# Mutating a nanobody against an Enterobacterales toxin

The target is a toxin from Enterobacterales: MATFQLTDEARQDIVDIRRFTLQKWGDAQSKSYLKRLQETLRTLADMPNLGKSRALDVAEGVLSFPYVSHMVYYQPGGKGIIILAILHQSRVPATHLATRL

The starting nanobody, numbered sequentially rather than by an antibody scheme: EVQLVESGGGLVQPGGSLRLSCAASGFTFGYGWMSWVRQAPGKGLEWVAVIGSNGSFIDYVDSVKGRFTISRDNAKKSLYLQMNSLRAEDTAVYYCARWDFGEDFVIDPDDLVRGQGTLVTVSS

Modelled complex:
Amino acid sequence: MATFQLTDEARQDIVDIRRFTLQKWGDAQSKSYLKRLQETLRTLADMPNLGKSRALDVAEGVLSFPYVSHMVYYQPGGKGIIILAILHQSRVPATHLATRL
Amino acid sequence: EVQLVESGGGLVQPGGSLRLSCAASGFTFGYGWMSWVRQAPGKGLEWVAVIGSNGSFIDYVDSVKGRFTISRDNAKKSLYLQMNSLRAEDTAVYYCARWDFGEDFVIDPDDLVRGQGTLVTVSS
Repeated sequence: MATFQLTDEARQDIVDIRRFTLQKWGDAQSKSYLKRLQETLRTLADMPNLGKSRALDVAEGVLSFPYVSHMVYYQPGGKGIIILAILHQSRVPATHLATRL
Repeated sequence: EVQLVESGGGLVQPGGSLRLSCAASGFTFGYGWMSWVRQAPGKGLEWVAVIGSNGSFIDYVDSVKGRFTISRDNAKKSLYLQMNSLRAEDTAVYYCARWDFGEDFVIDPDDLVRGQGTLVTVSS
């Protein structure tokens, strides 16, 4: 059974998303956004090839998958996938991922 | 089995300080992120602070920034909340909780595994 594992940096990204969505949309919509994000991560663990390869502009083995206004970056590892980052789509991935790889 | 026991609550005047403690057992404390949550009278649970497994990655709700400091001692399996410059709106039952992002991270604070809580009352 495939699973996802979060890096500490990805955990901080989720904390930041919770703060942002709570402030912008309120508690109910923030919880809904995070619940659907969690379901997306579970789906990616089961079907890792849904993501787009980022070997050419980020690093070998890194995949990306869009979730609403964010992009999930992940790679194979553990019993499935390792979530490296969950970044707002306006952010440049090479800049923000360089210290996480 | 997981056990979390909060202590250090009490009655304090506005502007005062308290230090909350949480003793943890029944799990590998050093691998989990930990949090403090609180419930004011007649309100839902509110996230207050979170701390990463090695004491880094610390965050707070805006209303307590600069007044509260979360810390942990992994050797003693303990979590702490230093509360300074207390205000009436800080009156609540405070709970220690595991903020675990293994396979299933907790979204709704009502679903957190937490202790029985410690009451903090800030009143003249």

All structures and outcomes here are computed predictions, not measurements.

## Aromatic and acidic side chains in CDR2 and CDR3

The first variant changes binder Phe57 to Leu and Trp99 to Leu. Phe57, in CDR2, rests against target Asp8, Glu9 and Gln12, while Trp99, in CDR3, touches target Val15. The predicted effect is negative, and the start remains the running best. No reliable pose emerges, so lost ring surface is only a possible explanation.

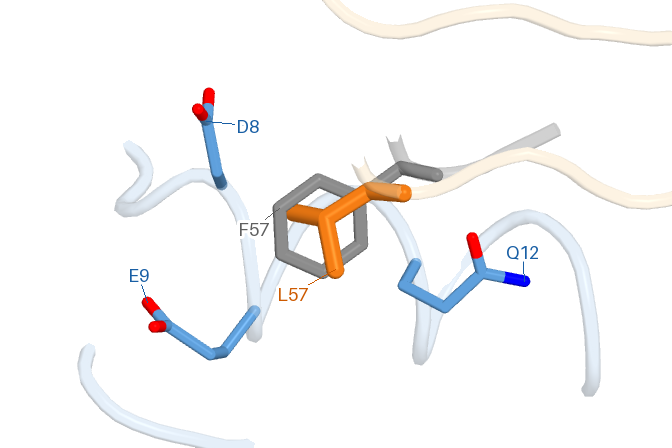
Phe57 to Leu near target Asp8, Glu9 and Gln12, with the old side chain gray, the new one orange and target residues blue. Here and below, any dashes link polar atoms that lie close in one sampled model; the text follows the consensus of the predictions, so the two can differ.

Next come two CDR3 mutations, Asp104 to Tyr and Asp108 to Thr. The aspartates form salt bridges with target Arg42 and Lys31, respectively. This variant underperforms badly in silico and cannot be placed with confidence. Removing two negative charges beside a basic helix may be costly, though neither mutation can be singled out.

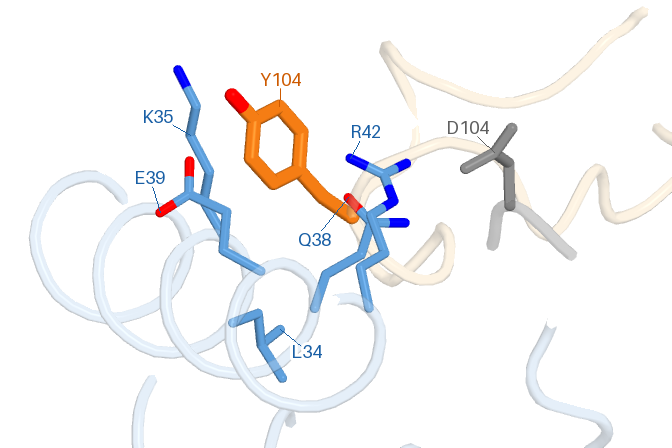
Asp104 to Tyr, laid onto the earlier pose, near target Lys35, Gln38 and Arg42.

Binder Phe105 to Trp enlarges a CDR3 ring that lies against target Ile14 and Gln38, with a backbone hydrogen bond to the latter. The predicted effect is negative. The new pose is uncertain, but the indole may be too bulky for a space that accommodates phenylalanine.

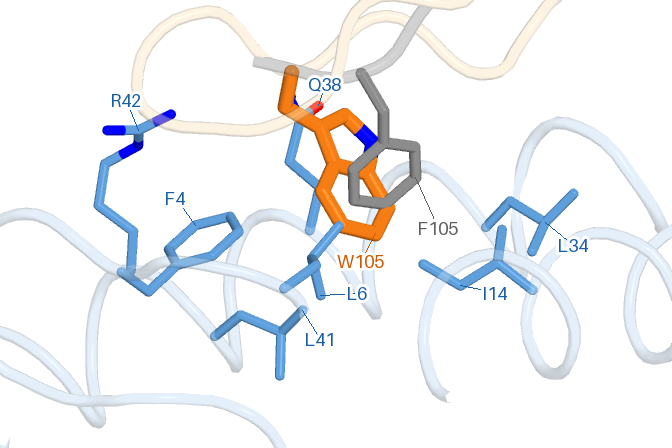
Phe105 to Trp among target Ile14, Leu34, Gln38 and Leu41.

Further along CDR3, Ile107 to Leu alters a residue that contacts target Lys31, Leu34, Lys35 and Gln38 and makes a backbone hydrogen bond to target Arg18. The variant underperforms in silico, with no dependable pose. Since size and hydrophobicity are conserved, the position of the branch probably matters.

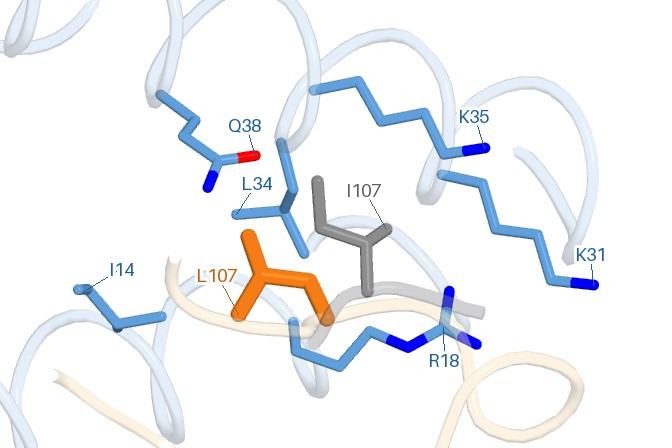
Ile107 to Leu beside target Arg18, Lys31, Leu34, Lys35 and Gln38.

## CDR1 and the helix around target Asp8

Binder Trp33 to Asn is paired with Ile107 to Val. Trp33, in CDR1, hydrogen-bonds to target Asp8 and covers Asp8, Arg11 and Gln12, while Ile107 lies along the target helix bearing Leu34. The predicted effect is neutral, and the pair is not kept.

The pose shifts. Asn33 bonds to the backbone of target Asp8, and Val107 retains only the backbone bond to target Arg18. Binder Ser53 and Val50 pick up target Asp8 and Gln12, respectively, while binder Asp59 lets go of target Val15 and Arg19. These gains and losses may roughly cancel.

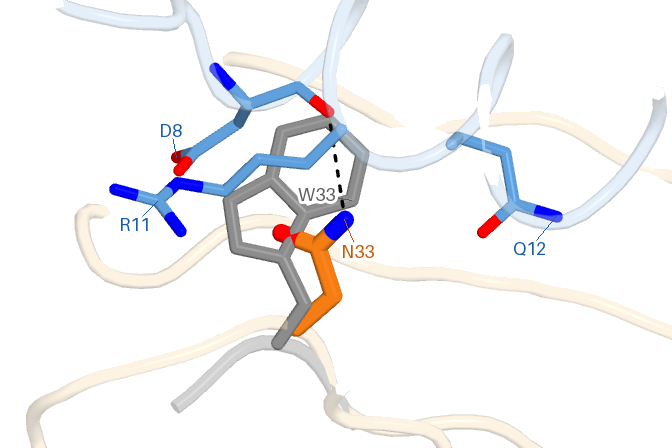
Trp33 to Asn, with the old binder laid onto the new pose, near target Asp8, Arg11 and Gln12.

Trp33 to Gln, on its own, replaces the binder's ring over target Asp8, Arg11 and Gln12 with a longer amide. The predicted effect is strongly negative. No clear pose forms, and a flexible side chain may be a poor substitute for that broad, rigid surface.

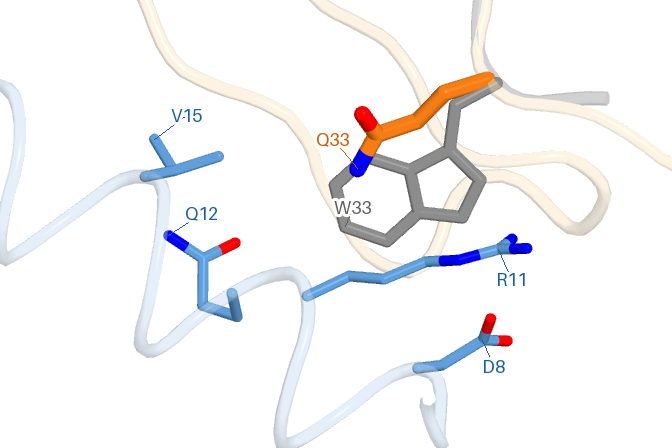
Trp33 to Gln, laid onto the earlier pose, near target Asp8, Arg11 and Gln12.

Another variant combines Trp33 to Asp, at the same patch, with Phe101 to Leu, at a CDR3 position with no consistent target contact. It underperforms by a wide margin in silico, and its placement is unresolved. Repulsion from target Asp8 is plausible, but Leu101 could also contribute.

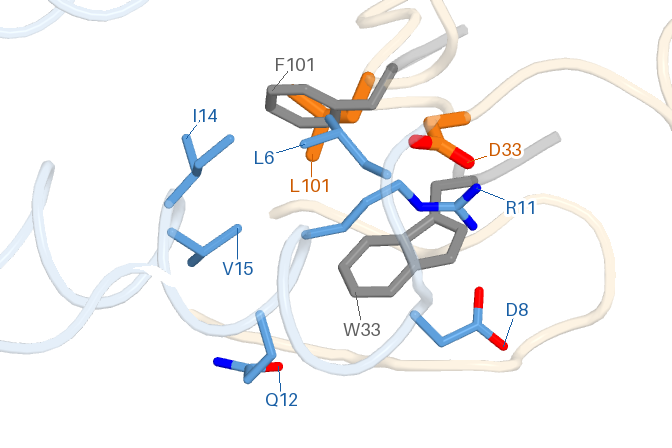
Trp33 to Asp and Phe101 to Leu near target Leu6, Asp8, Arg11 and Gln12.

## CDR3 across the target's helices

Binder Phe101 to Leu now accompanies Asp104 to Pro. Phe101 has no regular partner, whereas Asp104 pairs with target Arg42. The predicted effect is negative, so the start is still the running best. Proline may constrain the loop unfavorably, but there is no trustworthy pose to check this against.

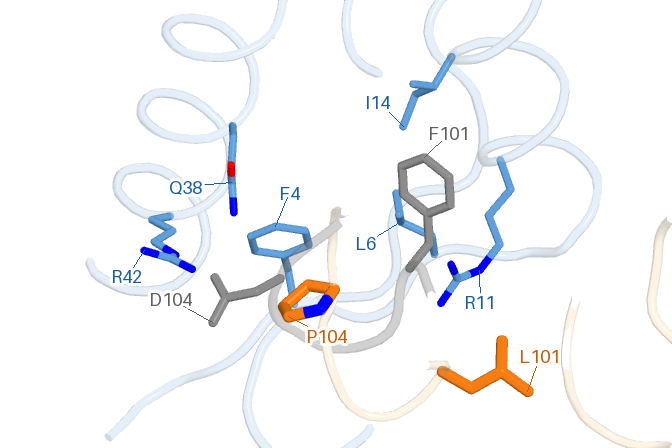
Asp104 to Pro and Phe101 to Leu near target Arg11, Gln38 and Arg42.

Trp99 to Glu and Asp104 to Glu replace the binder's ring on target Val15 and lengthen the acid facing target Arg42. This variant greatly outperforms the start in silico and becomes the running best, carrying both mutations forward.

Glu104 keeps the salt bridge and reaches target Phe4, while Glu99 only grazes target Arg11. Framework Trp47 gains contact with target Arg18 and binder Phe105 with target Leu34, though binder Glu103 leaves target Thr3. An acid at 99 may suit the nearby target arginines better than a bulky ring, but the two mutations' contributions cannot be separated.

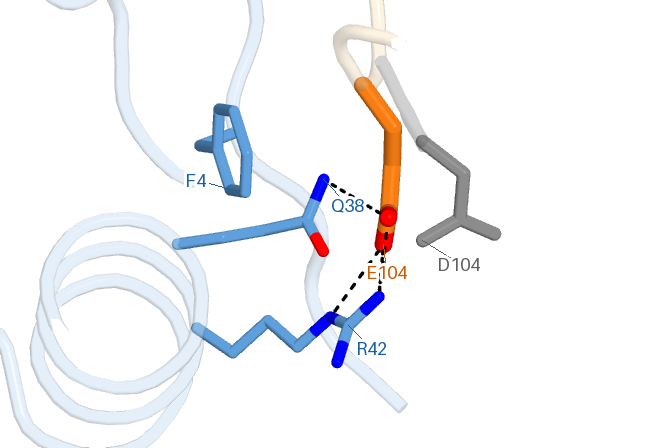
Asp104 to Glu beside target Phe4, Gln38 and Arg42.

On this background, binder Ile107 to His changes the side chain lying against target Lys31, Leu34, Lys35 and Gln38. A large negative effect is predicted, with no settled pose. A polar ring probably fits poorly against the leucine and the hydrocarbon stems of the lysines.

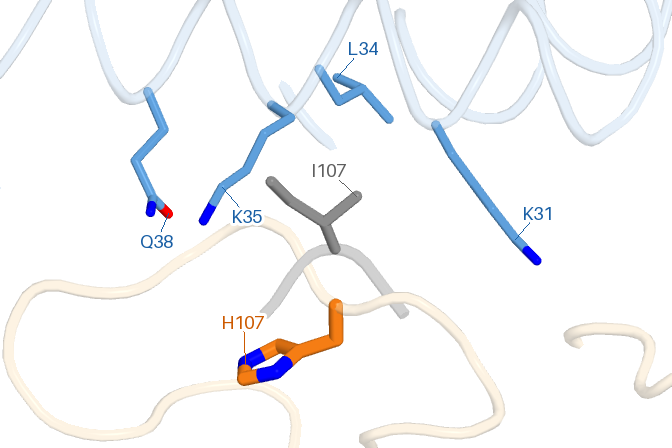
Ile107 to His near target Lys31, Leu34, Lys35 and Gln38.

## The Asp8 patch and the Arg42 edge of the target

Binder Trp33 to His comes with Glu104 to Tyr. Trp33 covers target Asp8, Arg11 and Gln12, and Glu104 engages target Phe4 and Arg42. In silico, the pair underperforms the running best.

His33 touches the same residues and hydrogen-bonds to target Asp8 and Gln12, while Tyr104 leans on target Gln38. Binder Glu99 gains a salt bridge to target Arg18, but binder Asp59 loses target Val15. These mixed changes do not clearly explain the decline.

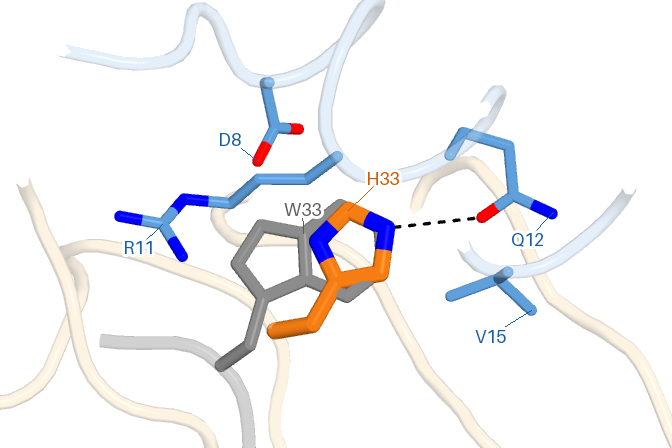
Trp33 to His beside target Asp8, Arg11, Gln12 and Val15.

Trp33 to Tyr puts another ring at that patch, together with Asp59 to Asn in CDR2. Asp59 touches target Val15 and pairs with target Arg19, although it sits near the like charge of target Asp16. The predicted effect is strongly negative, and the pose is uncertain. Any relief from repulsion is apparently outweighed by the lost salt bridge, the altered ring or both.

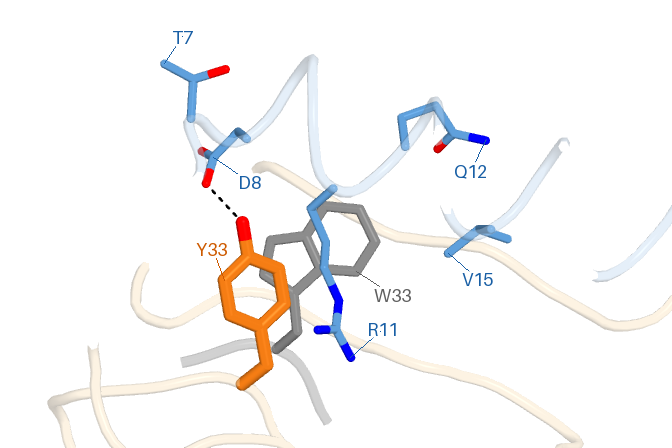
Trp33 to Tyr near target Asp8, Arg11 and Gln12.

Ser53 to Gly removes a CDR2 hydroxyl that bonds to target Asp8, while Gly102 to Leu adds bulk at a CDR3 position without a stable contact. The combination underperforms heavily in silico. Gly53 holds no lasting contact, and Leu102 merely brushes target Arg11. The cost may come from the missing bond or from losing glycine's backbone freedom at 102.

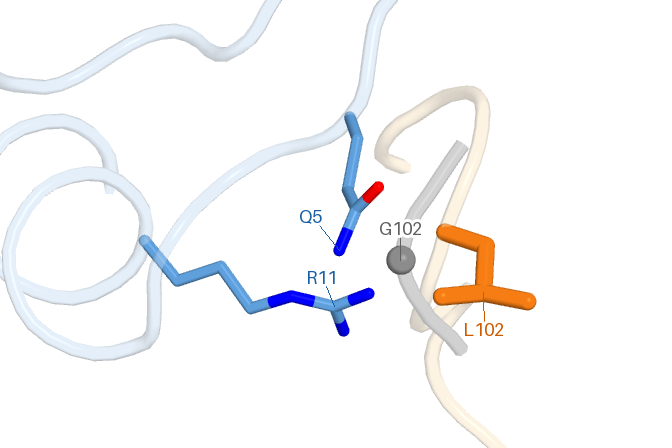
Gly102 to Leu near target Gln5 and Arg11.

Binder Phe57 to Asn is combined with Glu104 to Tyr, replacing the ring on target Asp8, Glu9 and Gln12 and the acid on target Phe4 and Arg42. The prediction is essentially unchanged, and the running best stays.

Asn57 hydrogen-bonds to target Gln12, and Tyr104 makes only glancing contacts. Binder Glu99, Phe101 and Glu103 engage target Arg18, Arg11 and Thr3, respectively, while binder Ile107 loses target Gln38. The new contacts may just offset those surrendered.

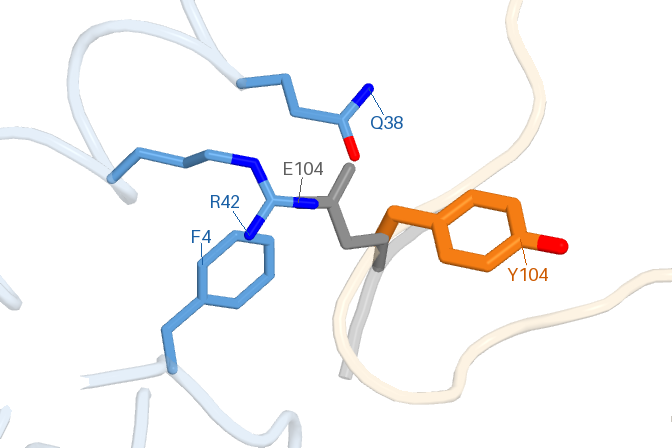
Glu104 to Tyr beside target Phe4, Gln38 and Arg42.

Binder Glu104 to Ser, alone, puts a small, uncharged residue in place of the acid touching target Phe4 and Arg42. The predicted effect is positive, and Ser104 joins Glu99 in the running best.

Serine only skims the target, and binder Phe105 loses a contact with target Leu6. However, Glu99 forms a salt bridge to target Arg18, and binder Phe101 and Glu103 meet target Arg11 and Thr3. The Arg42 salt bridge is thus dispensable here. A small residue may let the loop settle more comfortably, though similar contacts appear with Tyr104, so they are not the whole explanation.

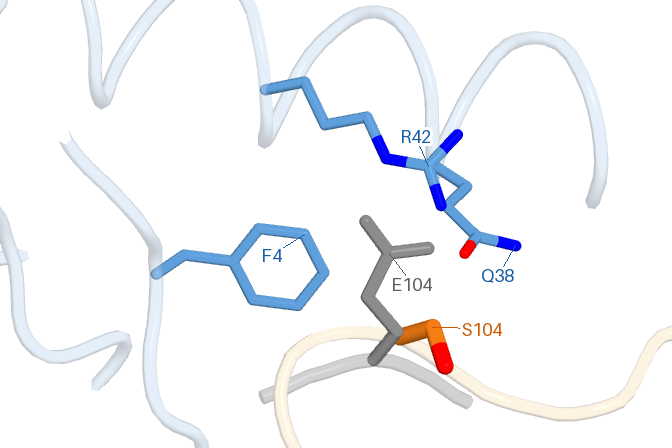
Glu104 to Ser beside target Phe4, Gln38 and Arg42.

## Around target Arg11 and Arg18

Binder Trp33 to His now appears by itself, shrinking the ring that spans target Asp8, Arg11 and Gln12. It underperforms the running best sharply in silico. His33 touches target Arg11 and bonds to Gln12 but loses Asp8. Binder Ser53 picks up that aspartate, while binder Asp59 slips off target Val15. Histidine seems too small to stand in fully for the indole.

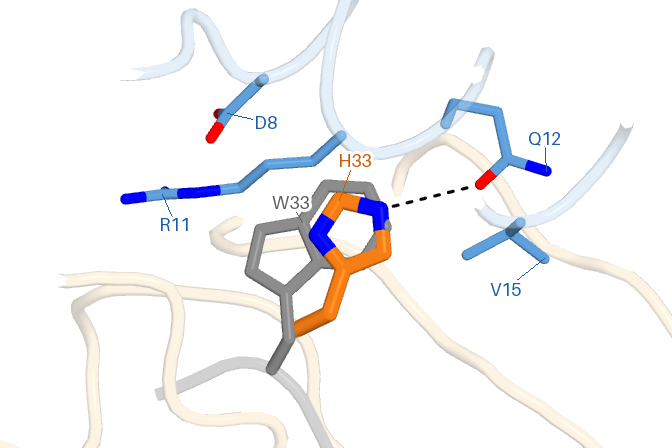
Trp33 to His near target Asp8, Arg11, Gln12 and Val15.

Glu99 to Asp shortens the binder's acid paired with target Arg18, and Phe101 to Leu removes a ring now resting on target Leu6 and Arg11. The predicted effect is large and negative. Both new residues make only faint contact with target Arg11, and the salt bridge is gone. Shorter reach, lost aromatic packing or both could be responsible.

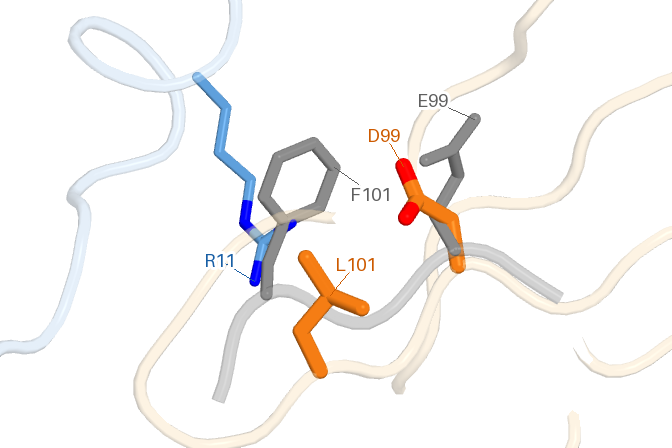
Phe101 to Leu and Glu99 to Asp near target Arg11, with the old binder laid onto the new pose.

## The whole interface

The overall best design carries Trp99 to Glu and Asp104 to Ser. It far outperforms the start in silico and has a confidently predicted interface.

Its sequence: EVQLVESGGGLVQPGGSLRLSCAASGFTFGYGWMSWVRQAPGKGLEWVAVIGSNGSFIDYVDSVKGRFTISRDNAKKSLYLQMNSLRAEDTAVYYCAREDFGESFVIDPDDLVRGQGTLVTVSS

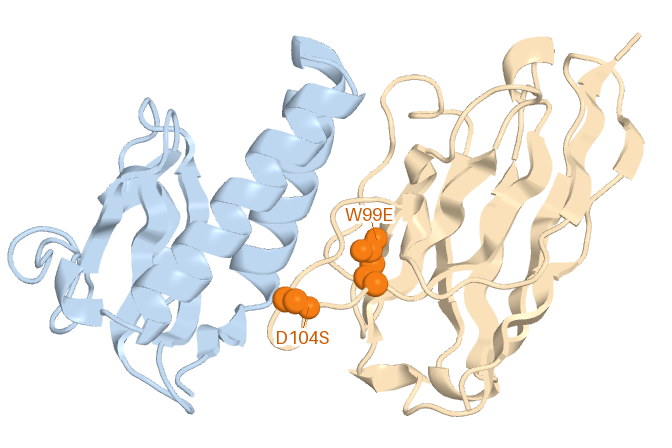
The final complex, with the target pale blue, the binder pale orange and side chains that differ from the start as orange spheres.

On the target helix running from Asp8 to Arg19, the predictions favor aromatic cover at one end and acids at the other. Binder Trp33, Phe57 and Phe101 surround target Asp8, Arg11 and Gln12, while binder Glu99 and Asp59 pair with target Arg18 and Arg19. On the other helix, they favor binder Phe105 and Ile107 against target Leu34 and its neighbors, with binder Asp108 meeting target Lys31. At binder position 104, a small serine is preferred to a salt-bridging glutamate.

Single mutations give the clearest support for Trp33, Ser104, Phe105 and Ile107, while the other preferences rest on paired changes and modelled contacts. The predictions argue against enlarging Phe105, putting leucine or histidine at 107, or shrinking Glu99 and Phe101 together. They also discourage replacing Trp33, which breaks even only as asparagine alongside Val107 in a shifted pose.